A phenylalanine near the end of the chain is the most distinctive residue of this site on a DNA binding protein. It sits beside a hydrophobic patch, which leads to a short loop flanked by arginines. The binder is a helical minibinder of 91 residues.

Target sequence: MLARLPNVHYGSHMTTKTVGELVSEAIATEDRSEAWVAEQVGMSPSTLRRRIRRGGDFTAPELMRIAHALHIAPVTLLPDEFLSRSA

Starting binder: MKEKANELLRKVLKILQLYVSGFSEEAKKEMKEAEKEMLDLKAEGELDEFEKVLAYVIIRSILSSEYDPEQIERAKEEIEAVKEYLKEVEQ

Predicted complex (target, then binder):
Amino acid sequence: MLARLPNVHYGSHMTTKTVGELVSEAIATEDRSEAWVAEQVGMSPSTLRRRIRRGGDFTAPELMRIAHALHIAPVTLLPDEFLSRSA
Amino acid sequence: MKEKANELLRKVLKILQLYVSGFSEEAKKEMKEAEKEMLDLKAEGELDEFEKVLAYVIIRSILSSEYDPEQIERAKEEIEAVKEYLKEVEQ
Repeated sequence: MLARLPNVHYGSHMTTKTVGELVSEAIATEDRSEAWVAEQVGMSPSTLRRRIRRGGDFTAPELMRIAHALHIAPVTLLPDEFLSRSA
Repeated sequence: MKEKANELLRKVLKILQLYVSGFSEEAKKEMKEAEKEMLDLKAEGELDEFEKVLAYVIIRSILSSEYDPEQIERAKEEIEAVKEYLKEVEQ
């Protein structure tokens, strides 16, 4: 009977996706490929994938270029918990 | 006025310069303190959306980095981005 407490936050109001998850989802939502995005921002596809898998370890210019290539605001690629105080 | 956000980003800029100069562990320690300041400013409503992107991404990037030539080049890109921002807001 392990506690449910460790998992409660993940499904309710708290845990947001990582930058990497947000980037991966944005690429899919905009109907692009990782290879195309990597080309737009000047990195190899393997580097882009690695940074996505590691939680989105991008520089600010890289993230801004990704957002611009996808025609979205860069701030939407930050974890929701950081962007807004849900208050 | 964005005086508090500008002060944070000036600190981040100096920390980045320390990082690329070879003092990566010292830079990471100072970046942990900058992260605390960033969170305080966010809580006070002192960071706009662009400032959130710059500060959050740069601070997290350095704190999670391994010090190697690729990361040094990435830190140099961040330095230029912060300099460009500060030039625009301090005119």

Nothing here is measured: both the structures and the verdict on each mutant come from computation.

At the start, binder helices 2 and 3 surround that phenylalanine, the target's Phe82. Helix 3 also covers the target's Met64, Val75 and Leu78, while helix 4 meets its loop around Asp57 and Thr59. Each replacement is in the binder, and each mutant is compared with the parent sequence, meaning the best design so far.

Val57→Met is predicted to be very helpful. From helix 3, valine touches the target's Thr59 and Ala60. Methionine gives up Thr59, keeps Ala60 and reaches Val19, Phe58, Leu63 and Leu78. Its long, flexible side chain appears to fill a hydrophobic pocket too deep for valine. This becomes the parent sequence.

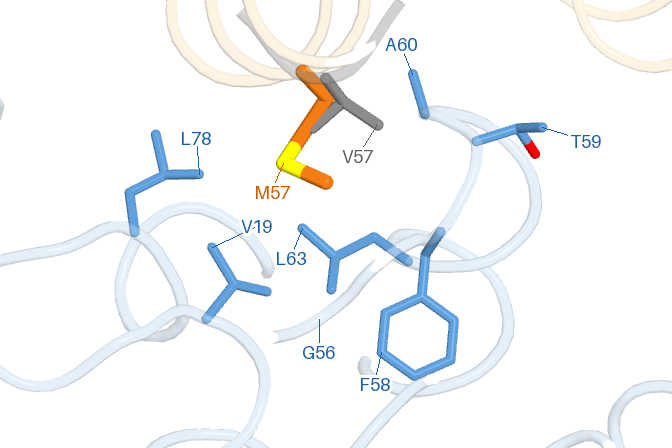
Val57→Met near target Val19, Phe58, Ala60, Leu63 and Leu78, with the old side chain gray, the new one orange and the target's residues blue. In every panel, a dashed line is a polar contact in that particular model; a bond that most other predictions lack is treated as absent in the text.

Met38→Ile/Arg74→Tyr is much less likely to bind, by the model, and yields no reliable complex. In the parent sequence, Met38 rests on the target's Phe82, and Arg74 forms salt bridges with its Asp57 and Glu62. Tyrosine cannot supply that charge, but either replacement could be responsible. Both are dropped.

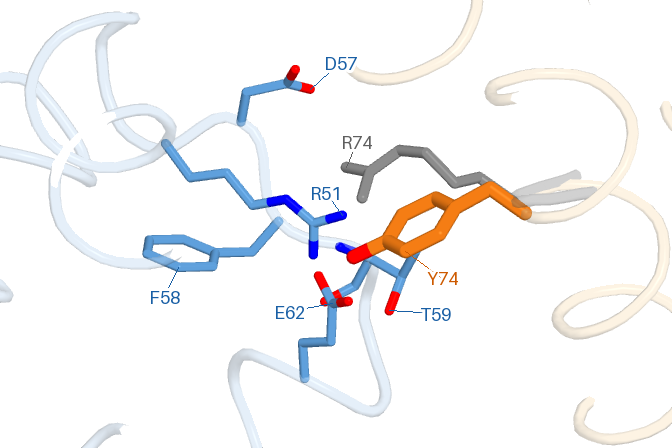
Arg74→Tyr overlaid on the earlier pose, near target Arg51, Asp57, Thr59 and Glu62.

Glu78→Asn is predicted to be harmless, with no real gain. Both residues lie against the target's Thr59 from helix 4 and hydrogen bond to the Ala60 backbone, so the negative charge seems dispensable. The parent sequence keeps Glu78.

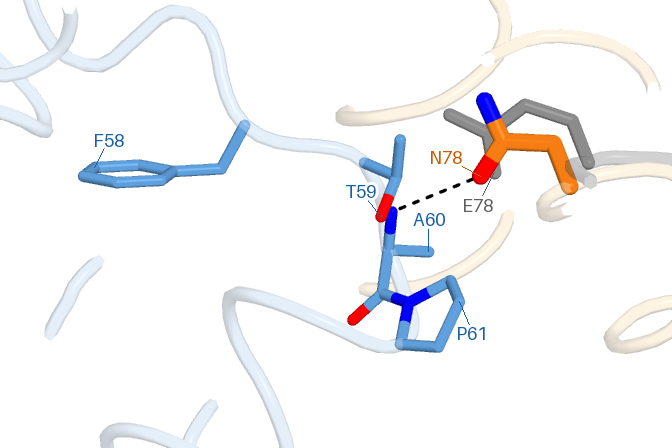
Glu78→Asn beside target Thr59 and Ala60.

Ser21→Ala/Ala55→Leu is expected to enhance affinity, and both replacements are carried forward. Neither position, in helices 1 and 3 respectively, touches the target steadily before or after, so contacts do not explain the gain. Better helix formation or packing within the binder is one possibility.

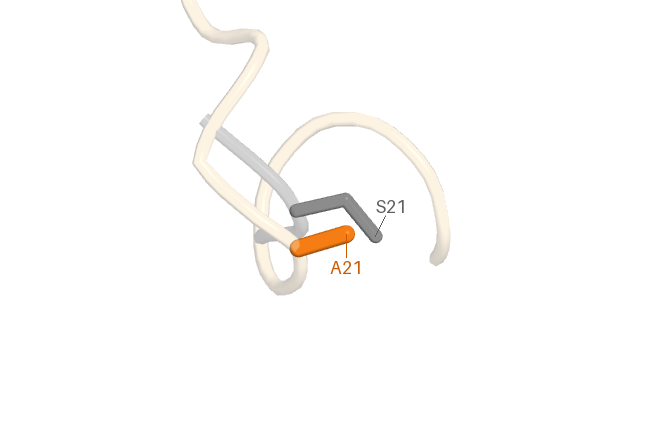
Ser21→Ala, with no target residue close enough to draw.

Lys52→Phe is predicted to be very harmful and is discarded. Lysine, in helix 3, lies against the target's Phe82, and the new ring touches both Phe82 and Leu78. However, the binder's Met38 and Lys42 lose their hold on Phe82, including a backbone hydrogen bond. The ring probably disrupts an existing fit that is worth more than the added contact.

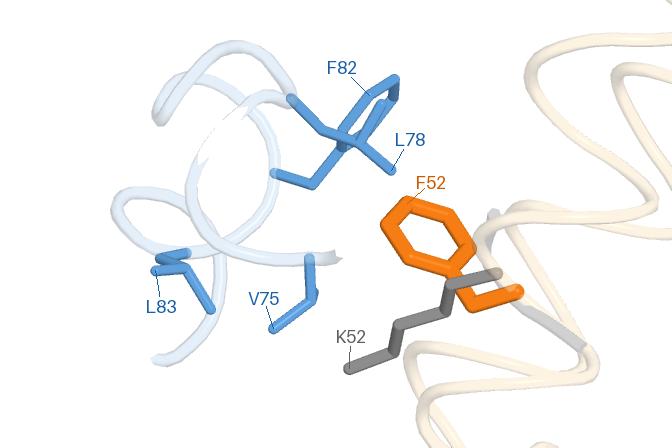
Lys52→Phe near target Leu78 and Phe82.

With Glu49→Tyr/Arg60→Leu/Glu78→Arg, predicted affinity falls sharply and no dependable binding arrangement emerges. In the parent sequence, Glu49 touches the target's Val75, Arg60 hydrogen bonds to its Gly55 and Gly56 backbone, and Glu78 to its Ala60 backbone. Leucine's side chain cannot donate hydrogen bonds, and arginine reverses the charge at 78, but their effects cannot be separated. None is kept.

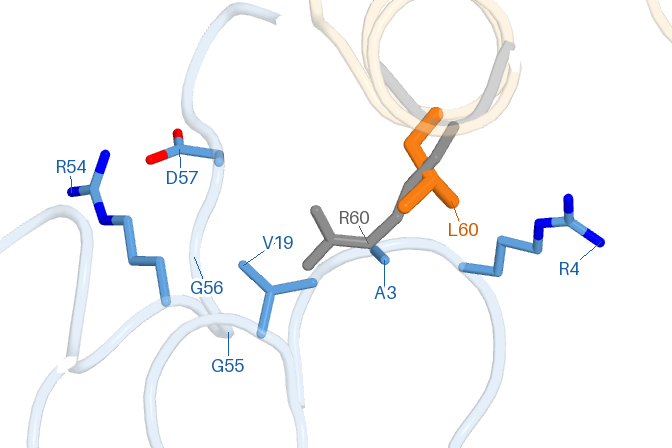
Arg60→Leu overlaid on the earlier pose, near target Arg54, Gly55 and Gly56.

Ala81→Phe is expected to reduce affinity. Alanine in helix 4 sits against the target's Pro61, and phenylalanine extends to Met64 as well. More contact does not pay here, perhaps because a ring holds the helix away from the surface. Alanine stays.

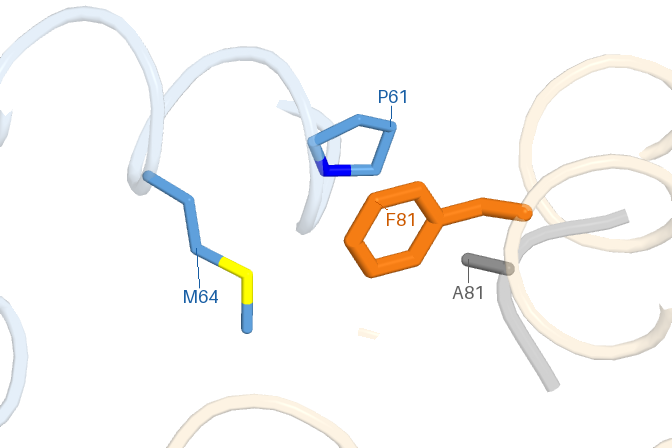
Ala81→Phe beside target Pro61 and Met64.

Ala43→Thr/Lys52→Arg is less likely to bind, by the model, and is set aside. Position 43 in helix 2 goes from grazing the target's Ala87 to no steady contact. Arg52 trades packing on the target's Phe82 for hydrogen bonds to the Phe82 and Leu83 backbone, while the binder's Lys42 shifts its bond from Phe82 to Glu81. This rearrangement may be the cost, although Thr43 could contribute.

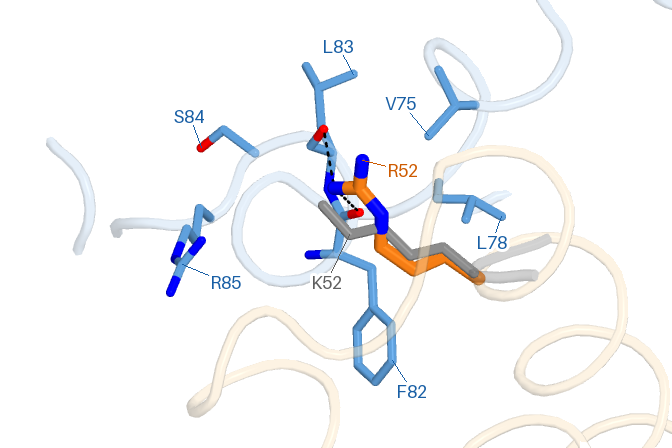
Lys52→Arg near target Phe82 and Leu83.

Ser24→Arg/Met57→Ile is predicted to be harmful, so the parent sequence stands. Position 24 stays clear of the target. Isoleucine keeps the target's Ala60, Leu63 and Leu78 and picks up Thr59, but misses Val19 and Phe58. The binder's Arg74 also loses its salt bridge to Glu62. Like valine, this branched residue seems too short for the pocket, though it is not tested alone.

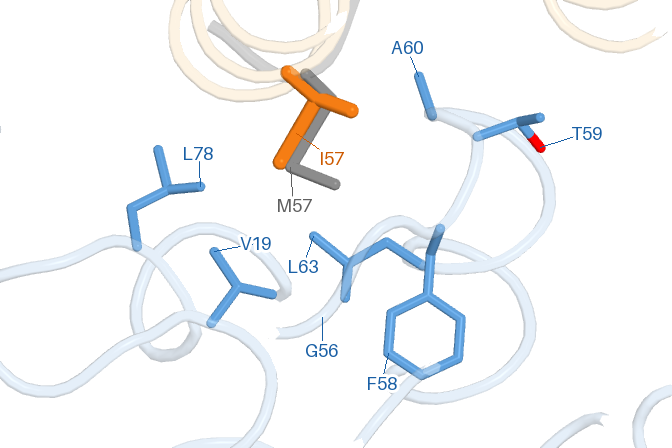
Met57→Ile near target Val19, Phe58, Thr59, Leu63 and Leu78.

For Ala81→His, the model expects reduced affinity, and alanine is retained. Histidine adds the target's Met64 to the Pro61 contact, as phenylalanine does. Meanwhile, hydrogen bonds disappear between binder Arg60 and target Gly55 and Gly56, and between binder Glu77 and target Thr59. With a polar ring and a nonpolar ring both unfavorable, size is the likely problem.

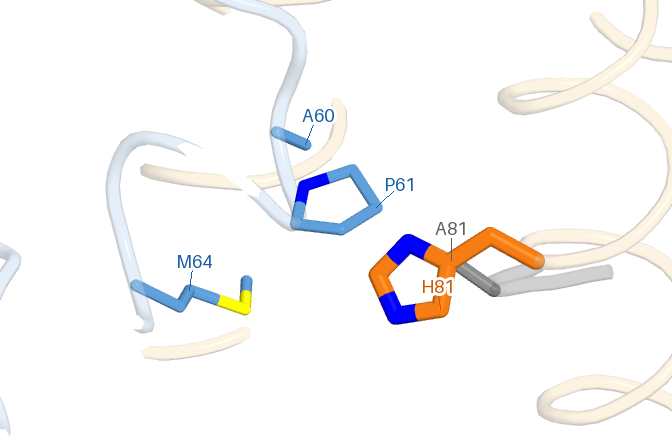
Ala81→His beside target Ala60, Pro61 and Met64.

Val53→Tyr/Met57→Tyr/Ser64→Ile is predicted to be very harmful, leaving the model unable to place the binder with confidence. In the parent sequence, Val53 nestles among the target's Met64, Pro74, Val75 and Leu78, Met57 fills the pocket, and Ser64 makes no steady contact. Two bulky tyrosines plausibly overfill this central hydrophobic region. The mutant is dropped.

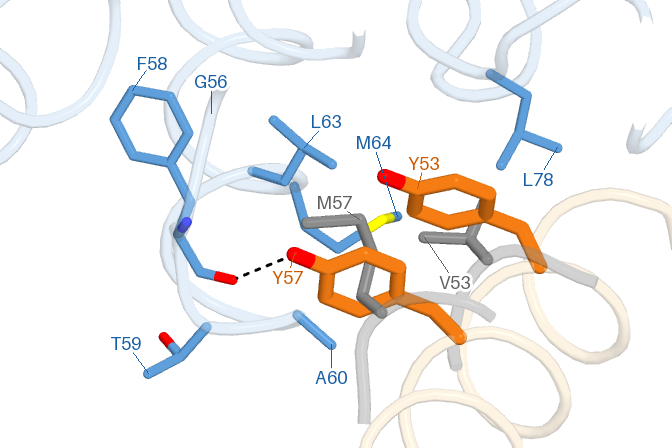
Val53→Tyr and Met57→Tyr near target Phe58, Ala60, Leu63, Met64 and Leu78.

Glu35→Thr/Phe50→Arg/Lys52→Glu lowers the modelled likelihood of binding and is not adopted. Position 35 remains off the interface, and Glu52 still lies against the target's Phe82. The binder's Phe50 packs on the target's Met64, whereas arginine only brushes it. Losing that hydrophobic cover is a reasonable suspect, as is the charge reversal at 52.

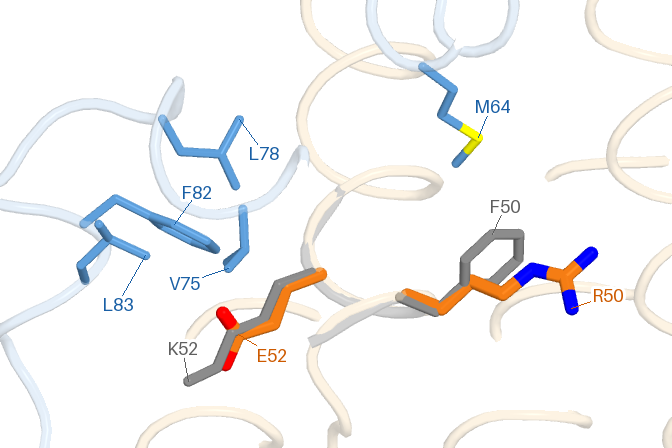
Phe50→Arg and Lys52→Glu near target Met64, Val75 and Phe82.

Asp40→Glu/Ser61→Asn/Arg74→Lys is predicted to be helpful and becomes the parent sequence. Position 40 makes no steady contact either way. Nor does Ser61 in helix 3, but asparagine reaches the target's Asp57 and hydrogen bonds to its Phe58 backbone. Lys74 keeps arginine's bond to the Asp57 backbone and forms a salt bridge with Asp57 in place of Glu62. The binder's Glu70 gains a salt bridge to the target's Arg54, while its Arg60 lets go of Gly55 and Gly56. The polar contacts along the loop may fit better overall, but no single replacement can take the credit.

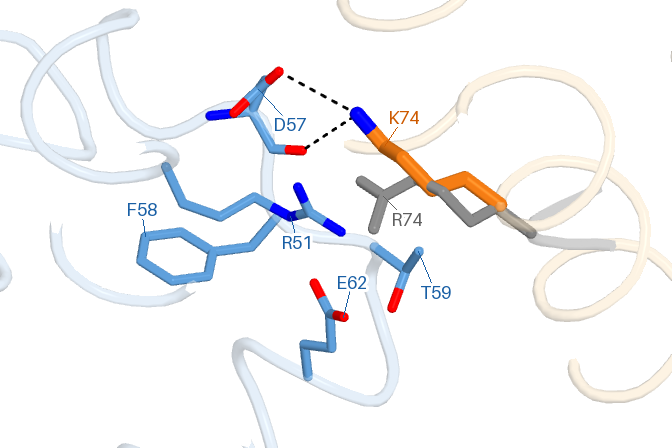
Arg74→Lys near target Arg51, Asp57, Thr59 and Glu62.

Glu51→Pro/Ile58→Ser is expected to reduce affinity greatly and is rejected. Neither helix 3 position steadily touches the target before or after, yet the binder's Val53 and Met57 both lose the target's Leu78. Proline disrupts helices and serine removes hydrophobic bulk, so either might distort the helix that presents those side chains.

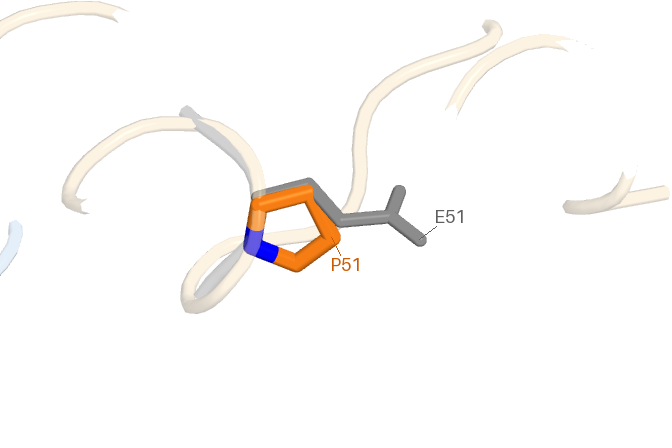
Glu51→Pro, with no target residue close enough to draw.

Asn6→Ile/Glu78→Asn leaves predicted affinity about the same, and the parent sequence is unchanged. Position 6 in helix 1 makes no steady contact. Asn78 again preserves the contacts with the target's Thr59 and Ala60, while the binder's Asn61 stops packing on Asp57 at no evident cost.

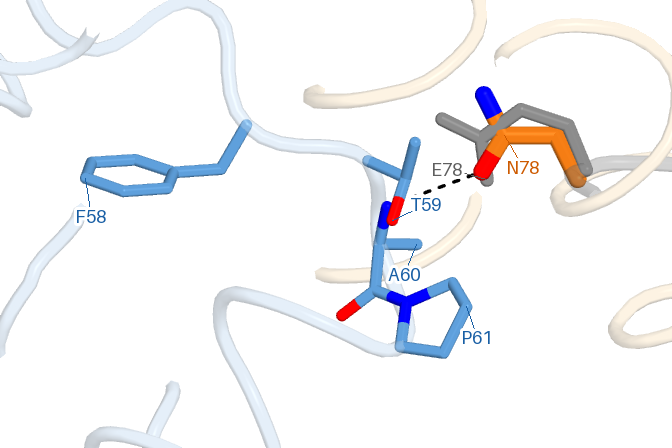
Glu78→Asn near target Phe58, Thr59, Ala60 and Pro61.

Met31→Phe/Glu46→Ala is less likely to bind, by the model, and is not kept. Neither position, in helix 2 and the following loop, has a steady target contact in either form. The binder's Glu78 gains packing on the target's Ala60, but the contacts offer no explanation for the decline.

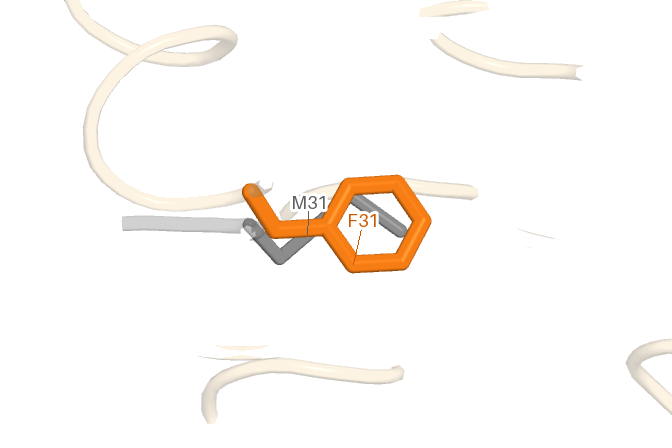
Met31→Phe, with no target residue close enough to draw.

Ala43→Val/Leu54→Glu/Glu70→Ala is predicted to be very harmful, with no trustworthy complex, and is discarded. In the parent sequence, Ala43 grazes the target's Arg85, Leu54 lightly touches its Ala60 and Met64, and Glu70 forms salt bridges with its Arg50, Arg51 and Arg54. Removing that acid and putting a charge beside the hydrophobic patch could each be costly.

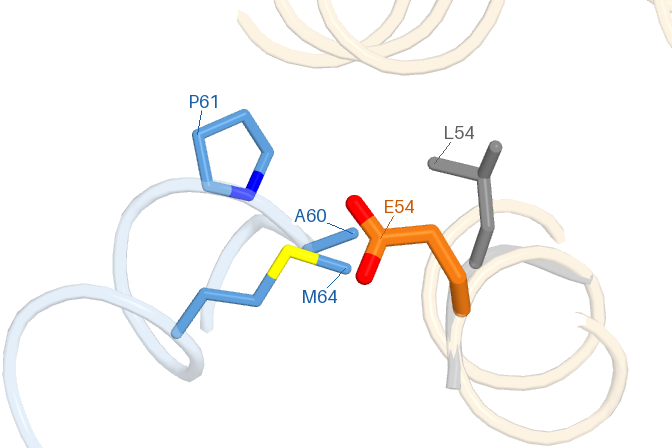
Leu54→Glu overlaid on the earlier pose, near target Ala60, Pro61 and Met64.

The best design overall carries Ser21→Ala/Asp40→Glu/Ala55→Leu/Val57→Met/Ser61→Asn/Arg74→Lys. By the model, it is far more likely to bind than the starting design, and its interface is predicted with confidence.

Final binder: MKEKANELLRKVLKILQLYVAGFSEEAKKEMKEAEKEMLELKAEGELDEFEKVLLYMIIRNILSSEYDPEQIEKAKEEIEAVKEYLKEVEQ

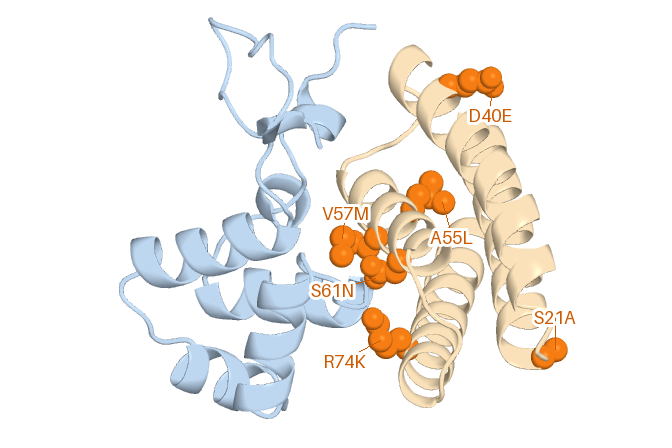
The whole final complex, with the target pale blue, the binder pale orange and side chains that differ from the start as orange spheres.

The predictions favor a binder that fits the hydrophobic patch closely from an intact helix 3. The clearest preference is for a long, flexible nonpolar residue at 57, with methionine reaching the target's Val19 and Phe58. Beside it, the favored design keeps compact Val53 and aromatic Phe50 on the target's Met64, while Met38, Leu39, Lys42, Lys52 and Tyr56 enclose the target's Phe82.

Along the loop, the favored side chains are polar, though the evidence comes mostly from combined replacements. Asn61 bonds to the target's backbone, positive Lys74 pairs with its Asp57, and negative Glu70 faces its arginines. Glutamate and asparagine serve equally at 78, while small alanine is preferred at 81, against the target's Pro61. The predictions argue against rings at 52 or 81 and, less cleanly, against tyrosines at 53 and 57, charges at 50 or 54, and proline within helix 3.